# A Nanobody Against a Bacterial HIT Family Protein: Side Chains at the Interface

The target is a bacterial HIT family protein, from a family named for its histidine triad motif. The chain shown may be one domain of it.

Target sequence: MNDFYCEQVIPGKVKVEIIFETDEVMAFYHTDPFWEKHVVIISKAHIDSLSSYPNTAKLNFDFFEAIRLVTKMFEENYGGCRISSNIGSYQSSKHLHWYVHYGARLRAENGERIKM

The binder is a nanobody, a single antibody domain that makes most of its contacts through its CDR loops. Residues are numbered sequentially along each chain.

Starting design: QVQLQESGGGLVQAGGSLRLSCAASGGTSSINSVGWFRQAPGKEREFVAASNWSFDFTYYADSVRGRFTISRDNAKNTVYLEMNSLKPEDTAVYYCAAHEGSSFRVTRPSAYDFWGQGTQVTVSS

This is the structural model for those sequences.
């Protein structure tokens, strides 16, 4: 299973700075950000991506509360943000996530730093 | 040091209402969020509701959503829990708790730095 979040983040093997957490979801600053400001919101249960999203009321509510909180935080602190979710071949880890981000791109999709 | 004191508990008939208060004193300007928890006899403490001041964000346990409302009065350094449509299963000791840090780990008791002593709510059928 290629699931960095289930294997490393959720068990606490990689330490992250948590912004918001419920029994269903977790939001934290990306440890190796792709943008100047980069937050990740994940399901705690293993879910491959949005294309396999289960229709459960508690997960729906908690995800959108996390999204509301993080996007409000970005708007107040930085003036705005973009939100994205990688699906399928765009995923390096097969785990449902949202990126909330602001500012210049710091890393290419392959992980290499972009020359300044 | 932050100190928290709950009040407003008591006996109420099912379907009734109560408002709990959580008065904060001693260095309260650093508090970012307040949560309410409850504990019935023989059960573990469970999350009820929480609010974060900076982002005007509130979150409720499923069992109380739509019936309970958290609010505050900044002038009095007091947080309220308005409890409506009360049920016998709401009977518990209610605790308020406060967190100073920037994280908002809503439902975890260990995320809260300061705790009140609790106030009893009893809902009769």
């Amino acid at each position: 299973m290629n699931d960095f979040y289930c294997e490393q983040v959720i068990p606490g093997k990689v330490k992250v700075e948590i912004i918001f957490e419920t029994d269903e979801v977790m939001a934290f600053y990306h440890t190796d950000p792709f943008w100047e400001k980069h937050v990740v919101i994940i399901s705690k249960a293993h879910i491959d991506s949005l294309s396999s999203y289960p229709n459960t009321a508690k997960l729906n509510f908690d995800f959108f509360e996390a999204i509301r909180l993080v996007t409000k935080m970005f708007e107040e602190n930085y003036g705005g943000c973009r939100i994205s979710s990688n699906i399928g071949s765009y995923q390096s880890s097969k785990h449902l996530h949202w990126y909330v981000h602001y500012g210049a791109r710091l890393r290419a999709e392959n992980g290499e730093r972009i020359k300044m | 040091q932050v100190q928290l004191q709950e009040s407003g508990g008591g006996l109420v008939q099912a379907g009734g209402s109560l408002r709990l208060s959580c008065a904060a004193s001693g260095g309260t300007s650093s508090i970012n969020s307040v949560g309410w928890f409850r504990q019935a006899p023989g059960k573990e403490r469970e999350f009820v509701a929480a609010s974060n001041w900076s982002f005007d964000f509130t979150y409720y346990a499923d069992s109380v959503r739509g019936r309970f409302t958290i609010s505050r009065d900044n002038a009095k350094n007091t947080v309220y829990l308005e409890m409506n449509s009360l049920k016998p299963e709401d009977t518990a000791v209610y605790y308020c708790a406060a967190h100073e840090g920037s994280s908002f780990r809503v439902t975890r008791p260990s995320a809260y730095d300061f705790w009140g002593q609790g106030t009893q709510v009893t809902v009769s059928s």

No laboratory measurements lie behind this account: the structures and the effects on binding are all computational predictions.

In the starting model, the binder's CDR2 lies against a target helix. Binder Phe55 rests on target Leu69, Lys72, Met73 and Glu76, Phe57 covers Phe20, Glu65 and Leu69, and Tyr59 meets Thr22, Phe61 and Asp62, with hydrogen bonds to Lys58 and Asp62. CDR3 runs beside a target strand. There, the backbones of Phe104 and Val106 hydrogen-bond with the strand, while Arg105 and Arg108 form salt bridges with Glu21. Framework residue Arg65 touches Phe61.

**Mutants of the design**

1. The first mutant carries F57N, in the middle of CDR2. It ranks far worse than the starting design, which remains the best design so far. Phe57 had covered target Phe20, Glu65 and Leu69; with Asn57 the model settles on no reliable placement, so no new contacts can be read. A likely reason is that a small polar side chain cannot replace the aromatic surface resting on Phe20 and Leu69.

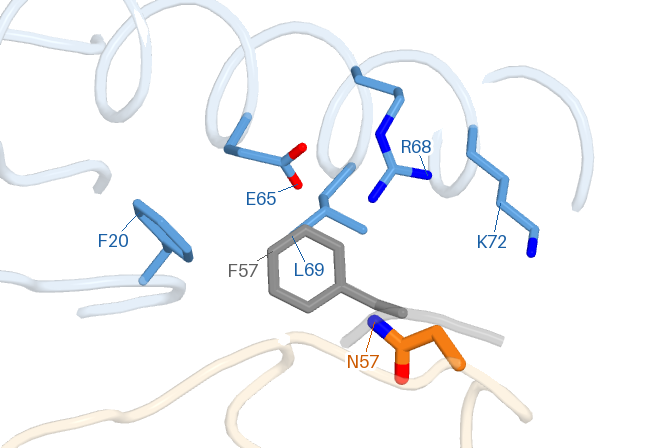
Close-up of F57N, with the old side chain in gray, the new one in orange and target residues Phe20, Glu65, Arg68, Leu69 and Lys72 in blue. The close-ups each come from a single predicted structure, whose polar contacts are dashed; the text counts only contacts that most of the models share.

2. The next mutant is D56T, one position earlier in CDR2. It ranks worse, and the change is not kept. Asp56 had only a marginal contact with target Lys72, and the mutant's predicted complex is too uncertain to show what Thr56 does. Perhaps the loss of a negative charge near a lysine matters, though so slight a contact explains little by itself.

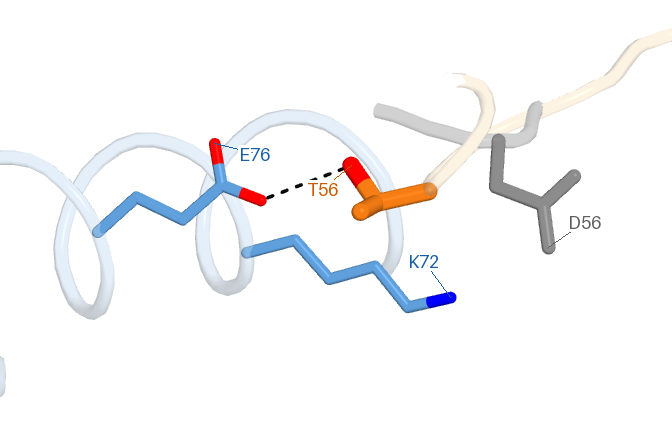
Close-up of D56T beside target residues Lys72 and Glu76.

3. Here two changes come together: F57E in CDR2 and S103D in CDR3. The mutant ranks far worse, and the best design so far stands. Phe57 had its contacts with target Phe20, Glu65 and Leu69, while Ser103 only grazed Ile18 and Ile19. Neither new side chain has a dependable position. Both changes put a negative charge where the neighbors are largely hydrophobic, and Glu57 would also face the like charge of Glu65. The pair does not show which change costs more.

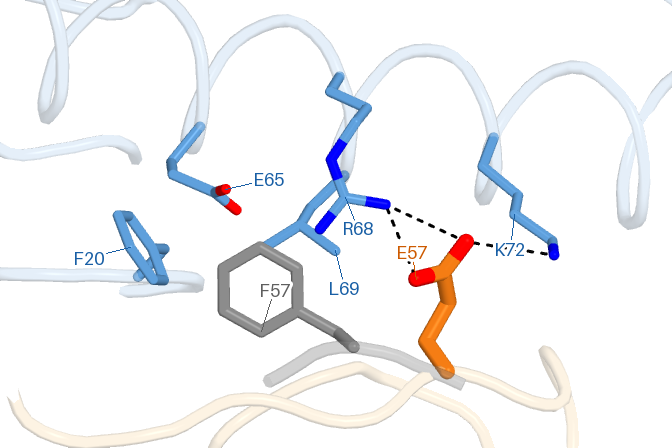
Close-up of F57E with target residues Phe20, Glu65, Arg68, Leu69 and Lys72.

4. This mutant joins R105Y and R108D, both in CDR3. It ranks far worse and is set aside. Arg105 and Arg108 had each paired with target Glu21, and Arg105 had also lain against Ile18. The model gives no trustworthy pose for the replacements. The probable cost is electrostatic: two positive charges near Glu21 are gone, and one becomes negative. Asp108 might have suited nearby Lys44, but any such benefit does not rescue the pair.

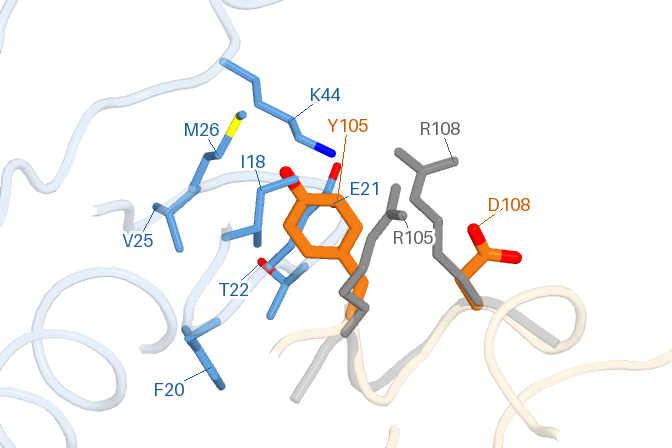
R105Y and R108D laid onto the earlier design's pose, with target residues Ile18, Phe20, Glu21, Thr22, Val25, Met26 and Lys44.

5. F104Y adds a single hydroxyl group to a CDR3 phenylalanine. The mutant ranks worse, so Phe104 stays. That residue had rested on target Phe20 while its backbone hydrogen-bonded with Ile19 and Glu21. No firm arrangement emerges for Tyr104. The added polar group may fit poorly against a hydrophobic neighbor, since the aromatic ring itself is retained.

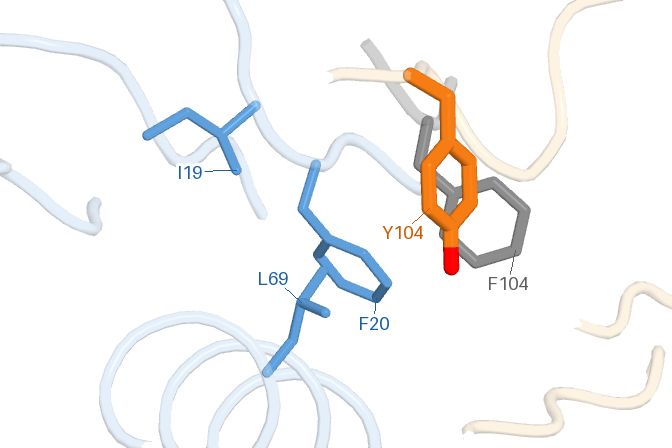
Close-up of F104Y with target residues Ile19, Phe20 and Leu69.

6. Two CDR2 changes, D56A and Y59R, make up the next mutant. It ranks far worse, and neither is carried forward. Asp56 had just reached Lys72; Tyr59 had touched target Thr22, Phe61 and Asp62 and hydrogen-bonded to Lys58 and Asp62. The replacements cannot be placed with confidence. Arg59 could be drawn to Asp62 but repelled by Lys58, and it lacks tyrosine's ring for Phe61. How the loss divides between the two changes is unknown.

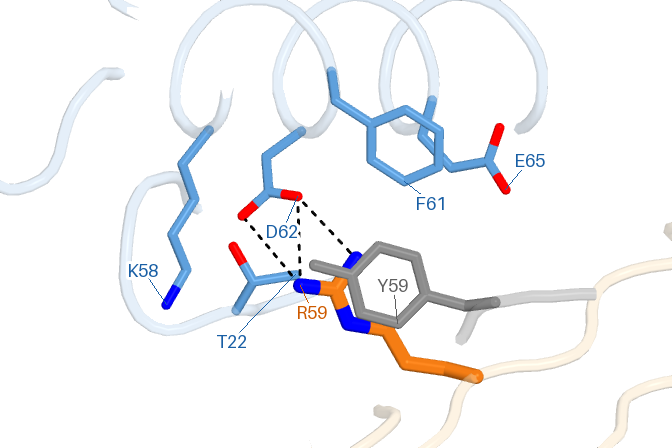
Close-up of Y59R with target residues Thr22, Lys58, Phe61, Asp62 and Glu65.

7. V106H replaces a small hydrophobic residue in CDR3. It ranks worse than the best design so far, which is unchanged. Val106 had sat against target Phe20, with its backbone hydrogen-bonded to Glu21. The contacts of His106 remain unresolved in the model. A bulkier, more polar side chain may be harder to accommodate beside Phe20.

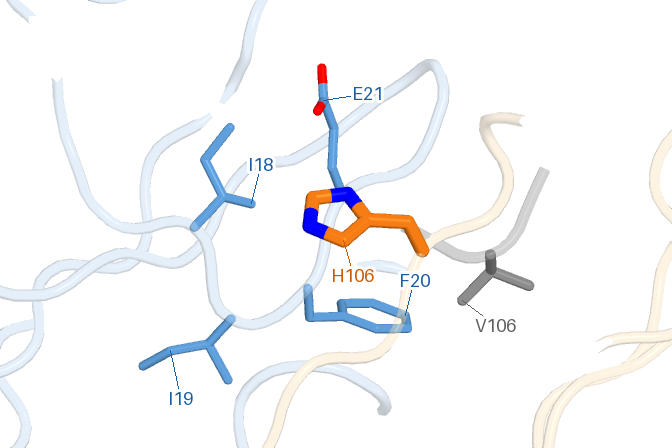
Close-up of V106H with target residues Ile18, Ile19, Phe20 and Glu21.

8. F55M in CDR2 is paired with R105N in CDR3. The result ranks far worse and is not adopted. Phe55 had covered Leu69, Lys72, Met73 and Glu76 on the helix, and Arg105 had held its salt bridge with Glu21. Neither replacement finds a credible position. Met55 is still hydrophobic but not aromatic, whereas Asn105 has no charge to offer Glu21; the latter looks the clearer loss, although the pair cannot prove it.

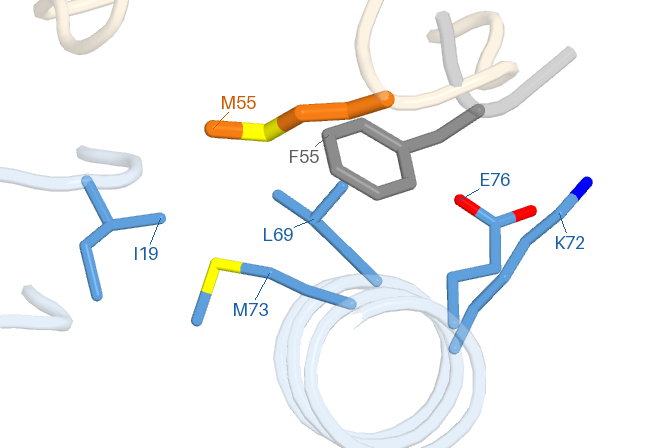
Close-up of F55M with target residues Ile19, Leu69, Lys72, Met73 and Glu76.

9. In this mutant Y59N is combined with R105S. It ranks far worse, leaving the best design so far in place. Tyr59 had bridged Thr22, Phe61, Asp62 and Lys58, and Arg105 had engaged Ile18 and Glu21. With both shortened, the predicted complex loses its definition. The likely cost is lost reach, along with an aromatic ring at one site and a positive charge at the other, but their shares cannot be separated.

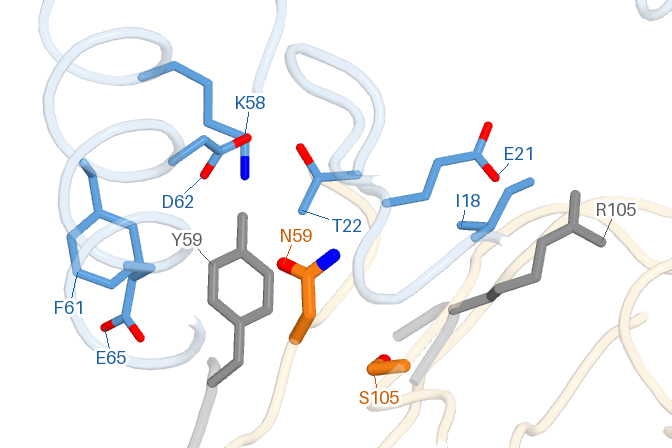
Close-up of Y59N and R105S with target residues Ile18, Glu21, Thr22, Lys58, Phe61, Asp62 and Glu65.

10. S54Y enlarges a CDR2 side chain at the rim of the interface. It ranks about level with the best design so far and is not carried forward. Ser54 had brushed target Glu76; Tyr54 reaches Glu76 and Lys72, both only lightly. The extra bulk seems to gain little because it finds no substantial surface to cover.

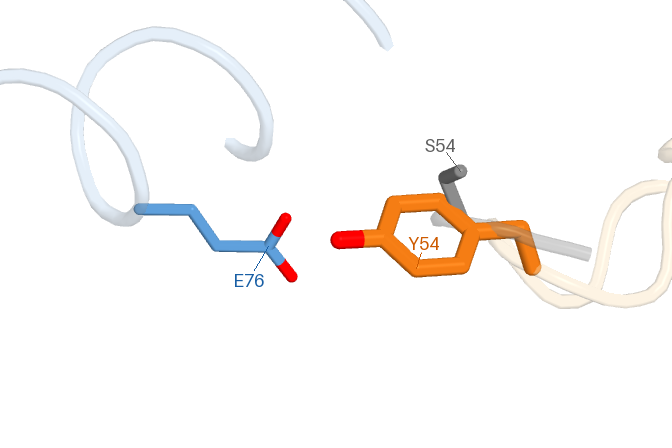
Close-up of S54Y with target residue Glu76.

11. S54R places a positive charge at the same position. This mutant ranks better and becomes the best design so far. Arg54 itself only skims Lys72, a residue of like charge, so its direct contact does not explain the gain. Elsewhere, the backbone of Asp56 gains a hydrogen bond to Arg68 and Val106 reaches Thr22, while Phe55 loses its backbone bond to Lys72 and Arg65 leaves Phe61. A small shift of the binder may be involved.

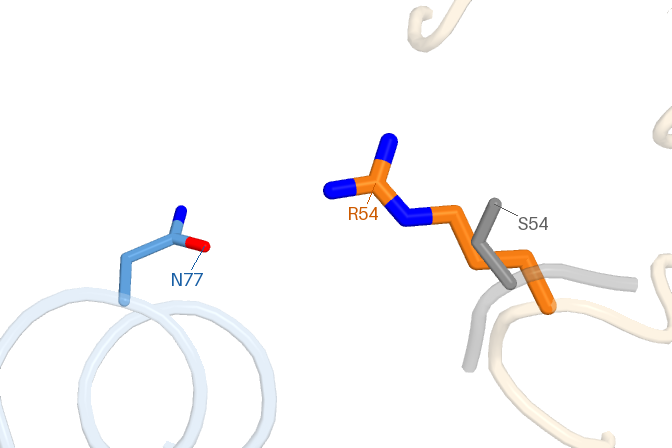
Close-up of S54R with target residue Asn77.

12. F57L and R105Y are now made together on the design carrying Arg54. The mutant ranks far worse and is dropped. Phe57 had still covered Phe20, Glu65 and Leu69, and Arg105 had still paired with Glu21. The new pair gives no settled interface. Leu57 remains hydrophobic but loses the ring, and Tyr105 loses the charge; either could contribute.

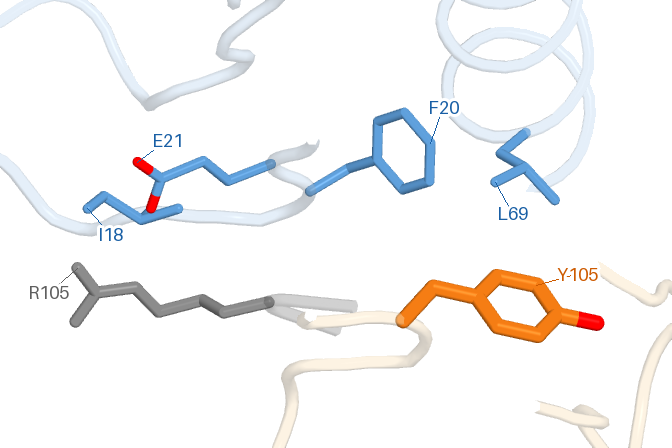
R105Y laid onto the earlier design's pose, with target residues Ile18, Phe20, Glu21 and Leu69.

13. H99R alters the start of CDR3, away from the target. Alone, it ranks far worse, and His99 is retained. His99 had made no steady contact with the target, and the mutant's pose is too uncertain to reveal any for Arg99. The contacts therefore do not explain the drop; an effect on the shape of the loop is possible.

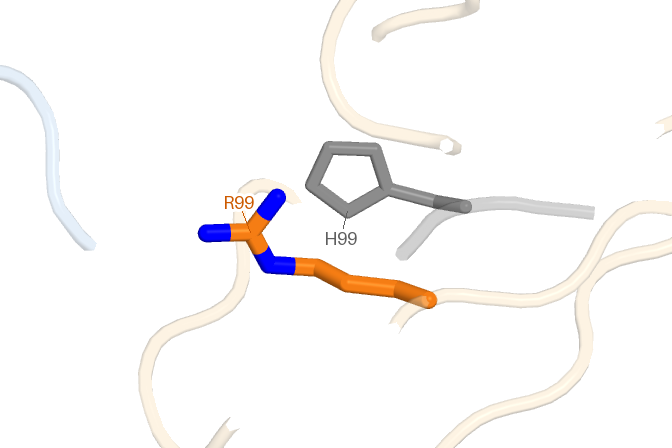
Close-up of H99R, where no target residue lies close enough to be drawn.

14. F55W and F57Y exchange two CDR2 aromatics for others. The mutant ranks worse, and the best design so far holds. Phe55 had met Leu69, with a backbone hydrogen bond to Arg68; Trp55 instead touches Met73, Glu76 and Asn77. Tyr57 keeps Leu69 but not Phe20 or Glu65. Contacts by binder Asp62, Phe104 and Arg105 also weaken. The larger ring at 55 may push the loop aside, but the two changes are not separated.

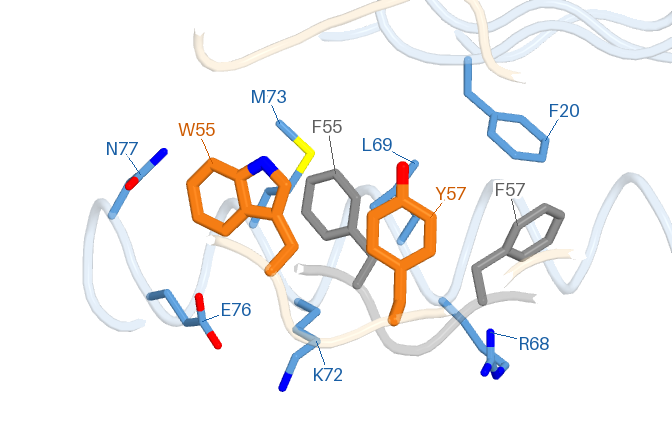
Close-up of F55W and F57Y with target residues Phe20, Arg68, Leu69, Lys72, Met73, Glu76 and Asn77.

15. H99R returns, this time with V106P, also in CDR3. The mutant ranks better and becomes the best design so far. Arg99 still makes no steady contact. Pro106 keeps Phe20 but gives up Thr22 and the backbone hydrogen bond with Glu21. In CDR2, Asp56 gains a salt bridge with Lys72 and Phe55 reaches Ile19, though Phe57 leaves Phe20. Proline's rigidity may help the loop hold a useful shape. Since H99R failed alone, V106P appears important here, but it has not been tested by itself.

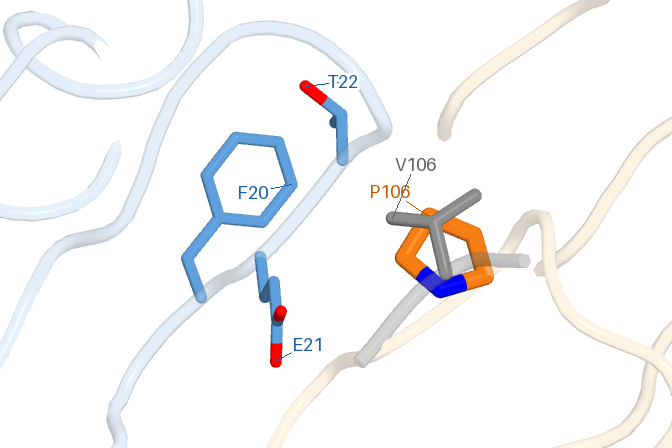
Close-up of V106P with target residues Phe20, Glu21 and Thr22.

16. S103W puts a large aromatic residue in CDR3. It ranks far worse and is rejected. Ser103 had fitted against target Ile18 and Ile19, and Trp103 has no reliable pose. Although tryptophan is hydrophobic enough for isoleucine neighbors, its size is probably too great for the space that serine fills.

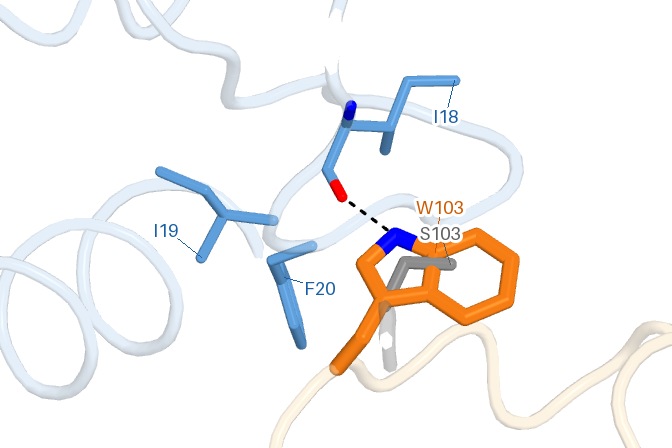
Close-up of S103W with target residues Ile18, Ile19 and Phe20.

17. The last mutant pairs N52S with F55Y, both in CDR2. It ranks better and becomes the best design so far. Residue 52 makes no steady target contact before or after. Tyr55 keeps Ile19, Leu69 and Met73, while the backbone hydrogen bond to Lys72 is no longer seen. The ring is preserved and its new hydroxyl may suit a partly polar edge, but the contacts do not account for the gain or assign it to either change.

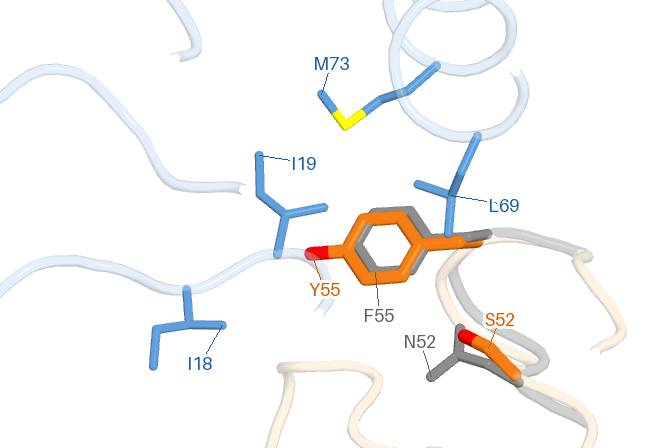
Close-up of F55Y and N52S with target residues Ile18, Ile19, Leu69 and Met73.

**The final design**

The overall best is this last mutant, which carries N52S, S54R, F55Y, H99R and V106P. It ranks far better than the starting design, and its interface is predicted with confidence.

Final design: QVQLQESGGGLVQAGGSLRLSCAASGGTSSINSVGWFRQAPGKEREFVAASSWRYDFTYYADSVRGRFTISRDNAKNTVYLEMNSLKPEDTAVYYCAAREGSSFRPTRPSAYDFWGQGTQVTVSS

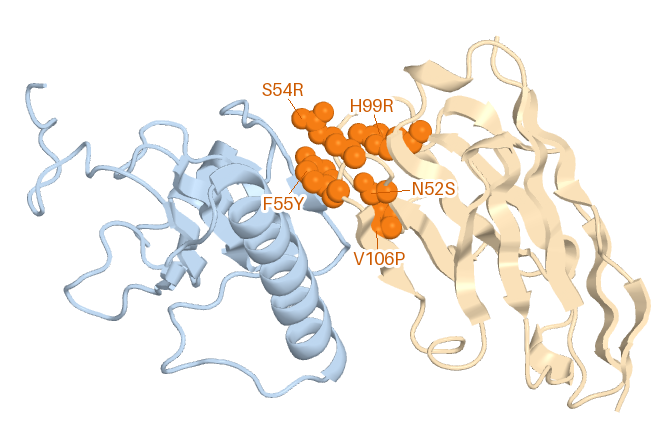
The whole final complex, with the target in pale blue, the binder in pale orange and the side chains that differ from the start as orange spheres.

**What this target wants from a binder**

The predictions favor an aromatic CDR2 set against the helix and a CDR3 that follows the strand. At 57, phenylalanine is preferred: asparagine alone ranks far worse, and every mutant with glutamate, leucine or tyrosine there also falls, though those came with other changes. Tyrosine at 59 suits a mixed site of Phe61, Asp62 and Lys58. Position 55 appears to want a ring of moderate size, with tyrosine in the final design, but no change there was tested alone. Aspartate at 56 is favored near Lys72.

In CDR3, arginine at 105 answers Glu21, and every mutant that removes it ranks far worse, always alongside a second change. Arginine at 108 pairs with Asp23 in the final model, despite nearby Lys44. Phenylalanine at 104 and a small serine at 103 fit the strand's hydrophobic side, while proline at 106 is favored over histidine, at least beside Arg99. Arginine at 54 helps for reasons the contacts leave open.

The things to avoid are polar or acidic replacements at 57, lost positive charge near Glu21, and excess bulk at 103. Residues without target contacts also deserve care, as H99R shows: its predicted effect depends on what accompanies it.